# Side-chain swaps in a minibinder against a Rhodospirillales ACT domain-containing protein

The target is an ACT domain-containing protein from Rhodospirillales.

Target sequence: MSLTPFRSAATEPQSSTACFSVHAVADAGVMPRVMEAFAKRGLVPTTWYSTVRNVQRDDLQIDIQVRDMHHDQREKLAAALRRIVGVEVVLTAEKDAVALSA

Starting binder sequence: SSEEARRRKIKIVFELLLRAVKSYVRMVGPGNIAALKDFMRQAREFLEREFEEDEDIIEVLERVLERLEEEGDEEYEEVIEAIREEIEELES

Folding the sequences together gives this model.
Amino acid sequence: MSLTPFRSAATEPQSSTACFSVHAVADAGVMPRVMEAFAKRGLVPTTWYSTVRNVQRDDLQIDIQVRDMHHDQREKLAAALRRIVGVEVVLTAEKDAVALSA
Amino acid sequence: SSEEARRRKIKIVFELLLRAVKSYVRMVGPGNIAALKDFMRQAREFLEREFEEDEDIIEVLERVLERLEEEGDEEYEEVIEAIREEIEELES
């Protein structure tokens, strides 16, 4: 008889990459403030890609990936990012959501 | 006027959502249904914060859909279908 709890779907830290799409006004202070949100949590992004586009106004887009982030951690960070002055949209996703247990 | 303010807001929100969709596709890619559903939920919550009327939400979604279809990139097919489903749900 197996007494092992069924938790394989919840224990995938190495395969769970958190993605954040931050869309903000193109103000010089925004990128340092976004970086600080990661730094103060001891997180080192594995990918950081920022662009500025001028359609009607300058907009800053920052795409960020961090490995080994739990769902709760990701949601809390997304909420924190949404509170940053100049940030207008934060959308987040788990890139490697499917994992197989042995 | 309030109609001009509405149109400007729709344009701004359309541009924000379009960029977020493209970022999602680039970072996550196709085939991750759980991530796509979560992304669409977040997108809908964002739109509901910006607009009270479903008509305005639908207009933003339609503009995003049209732009992605104009670009014709295969990588957008999955999210295009998800956006269509969202519009149909709002129209019901």
């Amino acid at each position: 008889m197996s007494l092992t709890p069924f938790r394989s779907a919840a224990t995938e830290p190495q395969s769970s990459t958190a993605c954040f799409s931050v869309h903000a006004v193109a103000d010089a202070g925004v990128m340092p403030r976004v970086m600080e949100a990661f730094a103060k949590r001891g997180l080192v992004p594995t990918t950081w890609y920022s662009t500025v586009r001028n359609v009607q106004r300058d907009d800053l887009q920052i795409d960020i990936q961090v490995r080994d982030m739990h769902h709760d951690q990701r949601e809390k960070l997304a909420a924190a990012l949404r509170r940053i002055v100049g940030v207008e949209v934060v959308l987040t996703a788990e890139k490697d959501a499917v994992a197989l247990s042995a | 006027s309030s109609e001009e303010a509405r149109r400007r807001k729709i344009k701004i929100v359309f541009e924000l959502l379009l960029r977020a969709v493209k970022s999602y596709v680039r970072m996550v890619g196709p085939g991750n249904i759980a991530a796509l559903k979560d992304f669409m939920r977040q997108a809908r919550e964002f739109l509901e914060r910006e607009f009270e009327e479903d008509e305005d939400i639908i207009e933003v979604l339609e503009r995003v859909l049209e732009r992605l279809e104009e670009e014709g990139d295969e990588e957008y097919e999955e999210v295009i279908e998800a956006i269509r489903e969202e519009i149909e749900e709002l129209e019901s």

Every structure and binding outcome described here comes from computational prediction, not from measurement.

## 1. Mutant E15R

Binder Glu15, in helix 1, rests against target Val55, near the like-charged Asp59. Relative to the starting design, E15R seems to leave predicted complex formation unaffected. Arg15 still touches Val55 but forms no salt bridge with Asp59, and binder Lys11 loses contact with target Gln56. The swap is not kept.

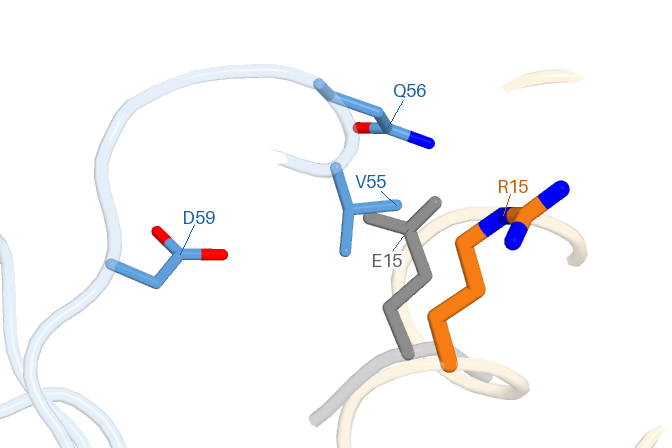
E15R beside target Val55, Gln56 and Asp59, with the old side chain in gray, the new one in orange and target residues in blue. Only one of the repeated predictions is pictured each time, with dashes for its possible hydrogen bonds; only those that persist from model to model count as bonds in the text.

## 2. Mutant K11L, Q42H

Binder Lys11, in helix 1, touches target Gln56. Binder Gln42, in helix 2, lies against target Leu91 and Thr92 and hydrogen-bonds to the Thr92 backbone. Together, the swaps likely make a looser binder in the model and are dropped. No reliable bound arrangement emerges. Histidine may fail to reproduce the backbone bond, but either swap could be responsible.

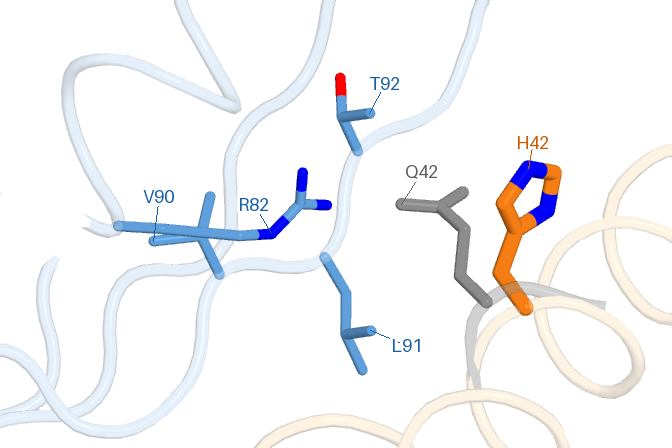
Q42H, overlaid on the earlier design's pose, with target Arg82, Val90, Leu91 and Thr92.

## 3. Mutant L16D, Q42F

Binder Leu16, in helix 1, contacts target His23 and Val89, while binder Gln42 bonds to the backbone of target Thr92. With both swaps present, predicted binding appears diminished, and neither is kept. The binder cannot be placed with confidence. Plausibly, aspartate suits the valine surface poorly, or the phenylalanine ring cannot replace the hydrogen bond.

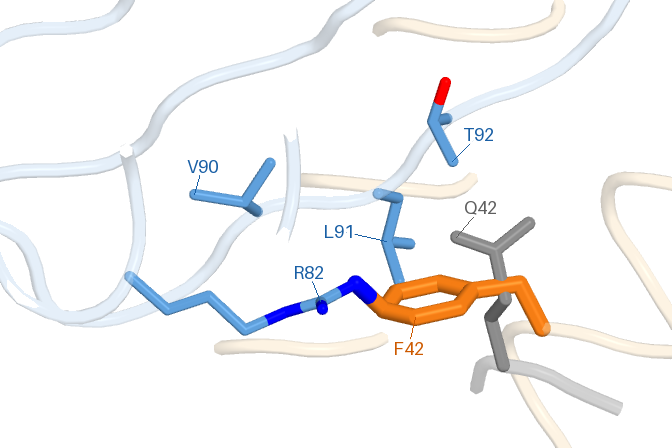
Q42F with target Arg82, Val90, Leu91 and Thr92.

## 4. Mutant R19Q, D38W

Binder Arg19 (helix 1) and Asp38 (helix 2) form salt bridges with target Asp59 and Arg74, respectively. Our calculations indicate that the paired swaps disfavor complex formation, so they are discarded. The pose is too uncertain to assign contacts. Lost charge pairing or the bulk of tryptophan may contribute.

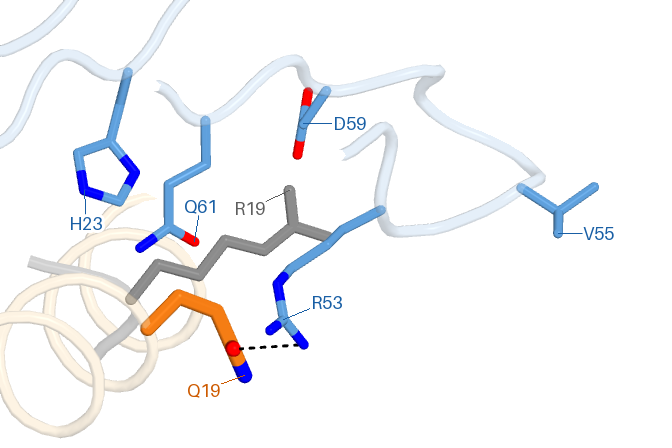
R19Q with target His23, Arg53, Asp59 and Gln61.

## 5. Mutant L16Y, A43L

Binder Leu16 sits against target His23 and Val89, and binder Ala43, in helix 2, only grazes target Leu91. The predicted outcome for target engagement is essentially no change, and the pair is set aside. Tyr16 hydrogen-bonds to target Arg57 and Glu88 and touches Asp59, while Leu43 stays marginal. The new polar contacts may simply compensate for the lost packing.

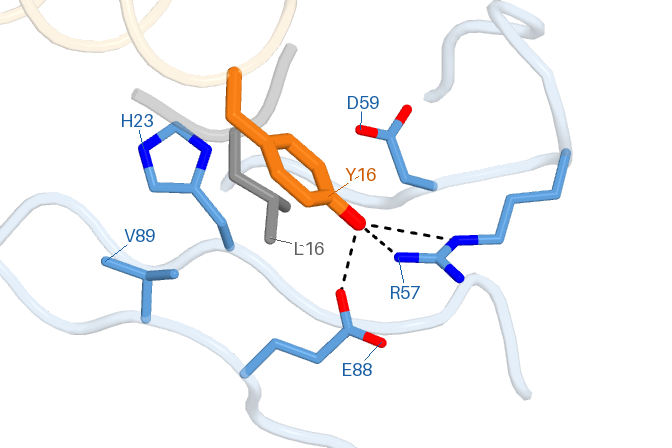
L16Y with target His23, Arg57, Asp59, Glu88 and Val89.

## 6. Mutant L16E, N32K

Binder Leu16 meets target His23 and Val89, and binder Asn32, in a loop, hydrogen-bonds to the backbone of target Lys95. Relative to the best design so far, still the starting one, these swaps seem to disfavor the modelled complex and are rejected. No dependable pose results. As with L16D, an acid near target Glu88 may be unwelcome, although neither acidic swap is tested alone.

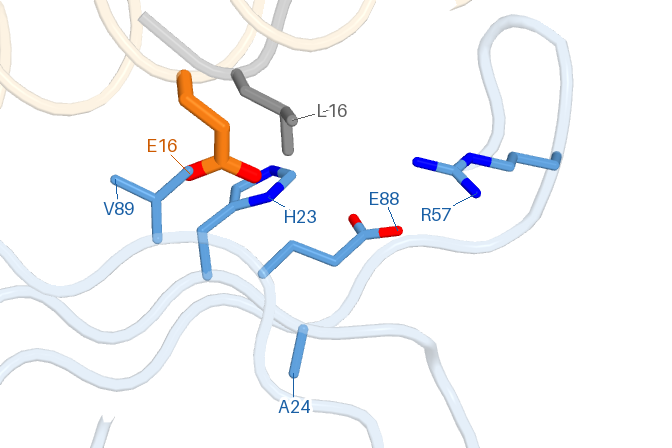
L16E, overlaid on the earlier design's pose, with target His23, Arg57, Glu88 and Val89.

## 7. Mutant M27Q

Binder Met27, in helix 1, lies across target Cys19, Ser21 and Asp63, and its backbone bonds to target Lys95. M27Q is predicted to make a tighter binder and is carried forward. Gln27 still contacts Cys19 and Asp63 and adds hydrogen bonds to target Gln65 and the Phe20 backbone. An amide of similar length to methionine probably satisfies polar groups on these strands that the thioether cannot.

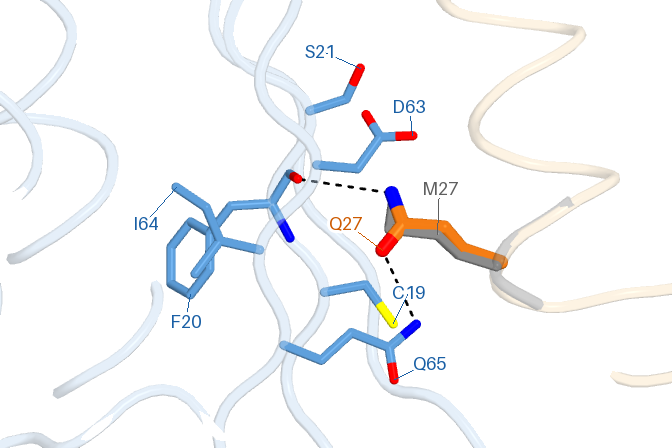
M27Q with target Cys19, Phe20, Ser21, Asp63 and Gln65.

## 8. Mutant A20V

Binder Ala20, in helix 1, nestles against target His23 and Leu91. In the presence of A20V, computed binding appears unaffected, so alanine stays. Val20 touches target Ser21 and Leu91, suggesting that a slightly larger side chain fits but only trades contacts.

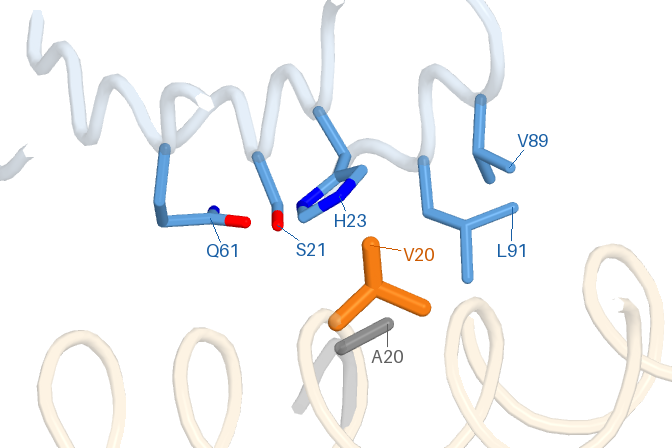
A20V with target Ser21, His23, Val89 and Leu91.

## 9. Mutant I12E, Y24F

In binder helix 1, Ile12 has no stable target contact, and Tyr24 touches target Ala93. Our calculations indicate that the swaps favor complex formation, and both are kept. Glu12 merely brushes target Gln56, and Phe24 has no steady partner, but binder Leu16 and Val28 gain contacts with target His23 and Cys19, respectively. The benefit may be indirect and cannot be assigned to either swap.

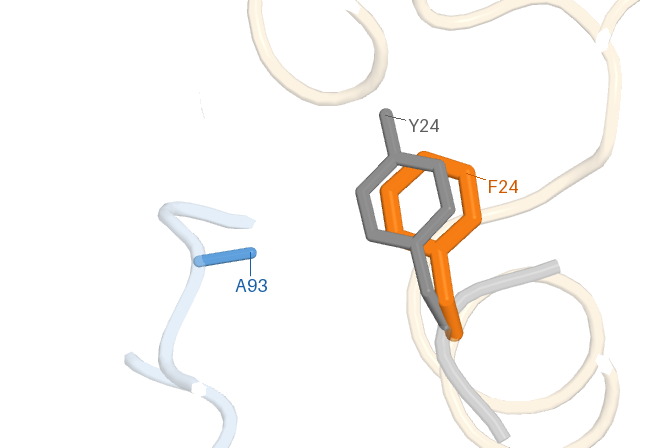
Y24F with target Ala93.

## 10. Mutant E15S, A20H

Binder Glu15 touches target Val55, and binder Ala20 now only skims target Ser21, His23 and Leu91. The predicted outcome for engagement is a loss, and the pair is dropped. Ser15 makes no lasting contact, whereas His20 bonds to target Ser21 and presses against Val22, His23, Val89 and Leu91. The binder shifts, and its Gln42 loses its hold on target Leu91 and the Thr92 backbone. The bulky ring may gain local contacts at the expense of helix 2.

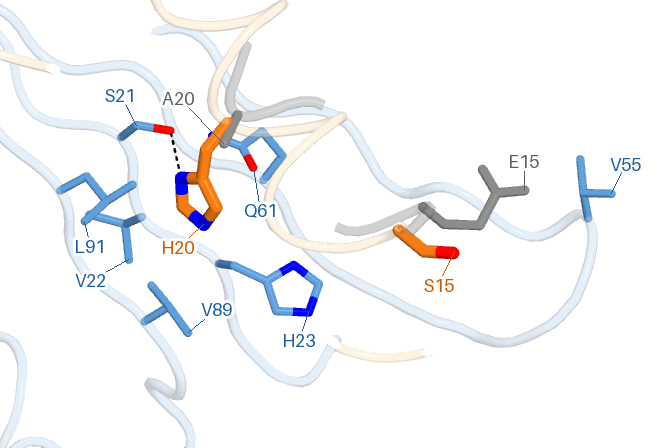
A20H and E15S with target Ser21, His23, Val55, Val89 and Leu91.

## 11. Mutant F39L

Binder Phe39, in helix 2, leans on target Leu91. Relative to the best design so far, F39L seems to favor the predicted complex and is retained. Leu39 keeps that contact, binder Phe24 now reaches Leu91 too, and binder Ser23 bonds to target Gln61. The smaller hydrophobic side chain may let helix 1 settle differently, although some other contacts are lost.

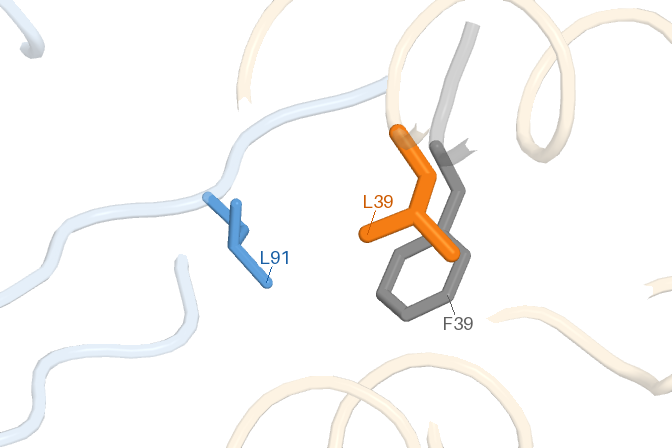
F39L with target Leu91.

## 12. Mutant F14G, R19P

In binder helix 1, Phe14 makes no steady target contact, and Arg19 forms a salt bridge with target Asp59. The swaps likely yield a tighter binder in the model, and both are carried forward. Gly14 has no regular partner, while Pro19 rests on target His23. Binder Ala20 gains a backbone hydrogen bond to target Ser21 and contact with Leu91. Glycine and proline usually destabilize helices, but here they may allow a closer local fit that outweighs the lost salt bridge.

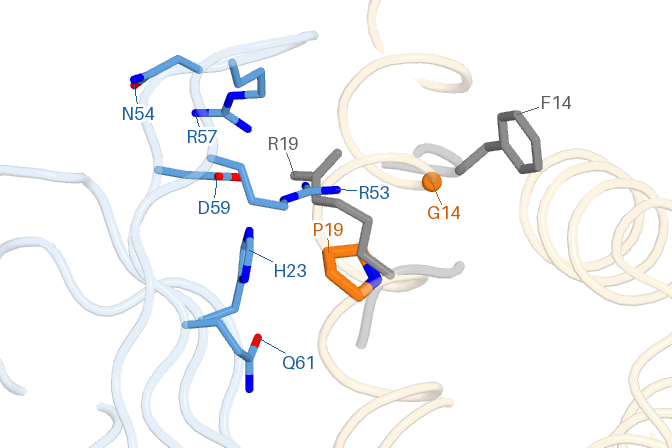
R19P and F14G with target His23, Arg53, Asp59 and Gln61.

## 13. Mutant S92A

Ser92, the binder's C-terminal residue, has no persistent contact with the target. With S92A, predicted binding appears unaffected, and serine stays. Ala92 is equally unengaged, which probably explains the result.

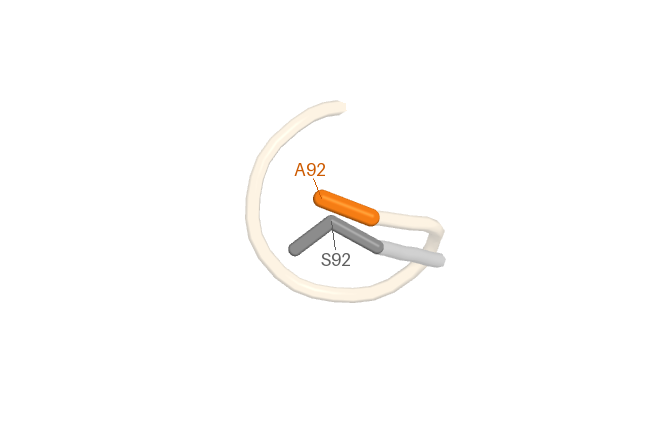
S92A, with no target residue close enough to draw.

## 14. Mutant E86M

Binder Glu86, in helix 4, also lacks a steady target contact. Our calculations indicate that E86M strongly disfavors complex formation, and it is discarded. Met86 does not engage the target either, and binder Ala20 loses contact with target Leu91. The contacts do not explain so large an effect.

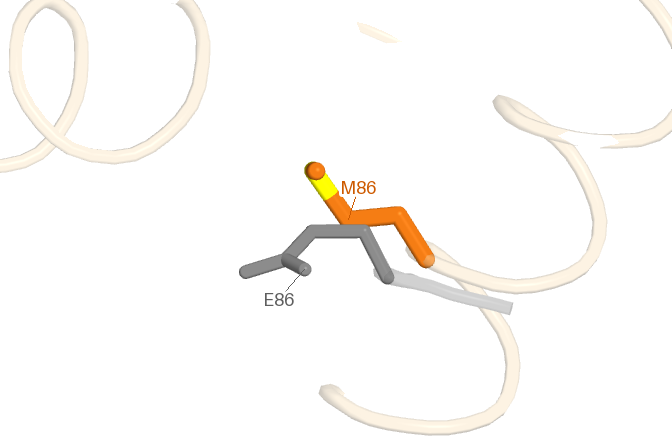
E86M, with no target residue near enough to show.

## 15. Mutant Q27N

Binder Gln27 touches target Cys19 and Asp63 and bonds to target Gln65 and the Phe20 backbone. The predicted outcome of Q27N is a large loss of engagement, so glutamine stays. Asn27 retains these partners and even bonds to target Ser21, but binder Ala20 loses its backbone bond to Ser21 and its contact with target Leu91. The shorter side chain may reach its partners only by displacing the neighboring part of the helix.

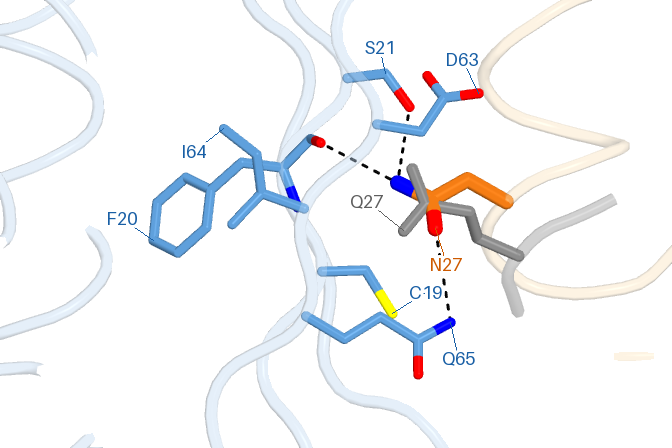
Q27N with target Cys19, Phe20, Ser21, Asp63 and Gln65.

## 16. Mutant F24L, R49K

Binder Phe24 now lies on target Leu91, Thr92 and Ala93, and binder Arg49, in helix 2, is near the like-charged target Arg82. Relative to the best design so far, the swaps seem to favor the computed complex, and both are kept. Leu24 preserves those contacts and adds target Cys19, while Lys49 no longer sits close to Arg82. A better hydrophobic fit, reduced repulsion or both may account for the gain.

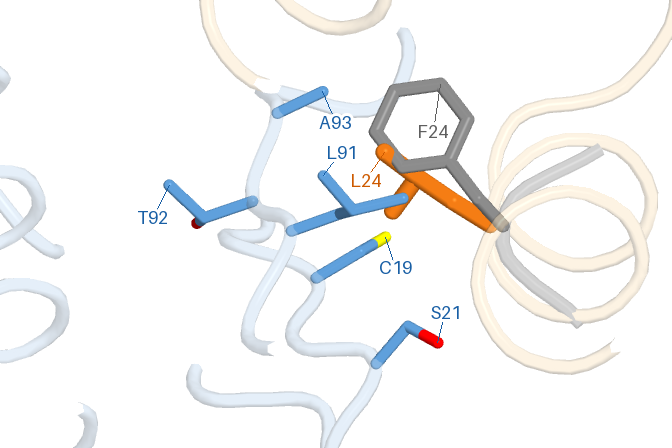
F24L with target Cys19, Leu91, Thr92 and Ala93.

## 17. Mutant L24P, D38N

Binder Leu24 covers target Cys19, Leu91, Thr92 and Ala93, and binder Asp38 pairs with target Arg74, close to target Glu75. The swaps are predicted to make a far looser binder and are rejected. Pro24 touches only target Ser21, and Asn38 trades the salt bridge for a hydrogen bond to Glu75. Binder Ser23 loses its bonds to target Ser21 and Gln61, and binder Gln27 its bond to the target Phe20 backbone. Proline may both remove packing and distort this stretch of helix, though D38N could share responsibility.

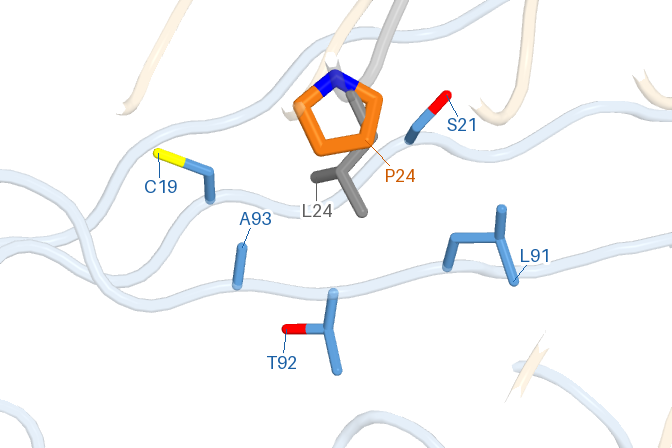
L24P with target Cys19, Ser21, Leu91, Thr92 and Ala93.

## 18. Mutant S23R

Binder Ser23, in helix 1, hydrogen-bonds to target Ser21, Gln61 and Asp63. In the presence of S23R, modelled binding appears unaffected, and serine stays. Arg23 lies along Gln61 and forms a salt bridge with Asp63, which may roughly offset the lost hydrogen bonds.

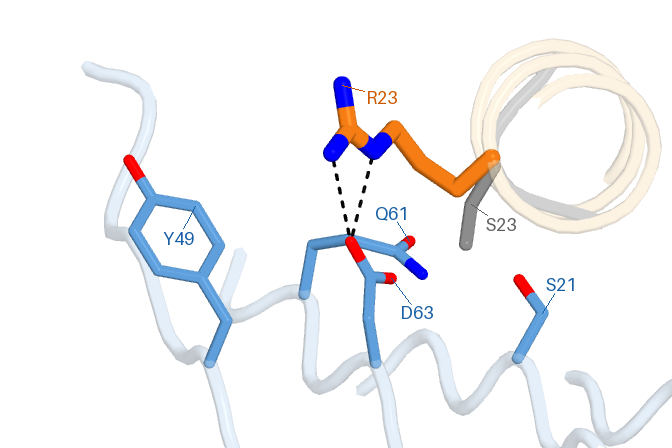
S23R with target Ser21, Tyr49, Gln61 and Asp63.

## The resulting design and the target's preferences

The best design overall is mutant 16, which is predicted to bind far better than the start. Relative to the starting sequence, it carries I12E, F14G, R19P, Y24L, M27Q, F39L and R49K, and its interface is modelled with confidence.

Final sequence: SSEEARRRKIKEVGELLLPAVKSLVRQVGPGNIAALKDLMRQAREFLEKEFEEDEDIIEVLERVLERLEEEGDEEYEEVIEAIREEIEELES

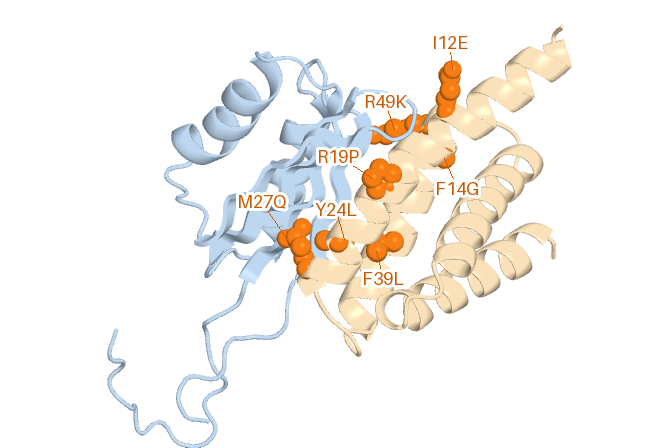
The final complex, with the target in pale blue, the binder in pale orange and side chains that differ from the start as orange spheres.

The predictions favor a binder whose helix 1 fits closely against the target's strands. Binder position 27 has the clearest preference: glutamine, which bonds to target Gln65 and the Phe20 backbone, outperforms both methionine and asparagine. Position 20 suits a small side chain, alanine or valine, and position 23 accepts serine or arginine as a partner for target Asp63. Leucine at position 24 covers target Cys19 and Leu91 through Ala93, and proline at position 19 meets target His23, although each enters alongside another swap. Position 16 accommodates leucine or tyrosine.

In binder helix 2, leucine is preferred over phenylalanine at position 39. The favored design also keeps Gln42 bonded to target Arg82 and the Thr92 backbone, Phe46 against target Val89, and Asp38 and Arg41 paired with target Arg74 and Glu75, respectively.

On the evidence of paired swaps, the predictions discourage acids at binder position 16, histidine at 20, proline at 24, aromatic rings at 42 and replacement of Asp38. Single swaps argue strongly against shortening Gln27 and against methionine at position 86, even though the latter has no steady target contact. Added local contacts do not necessarily improve predicted binding when others are lost elsewhere in the interface.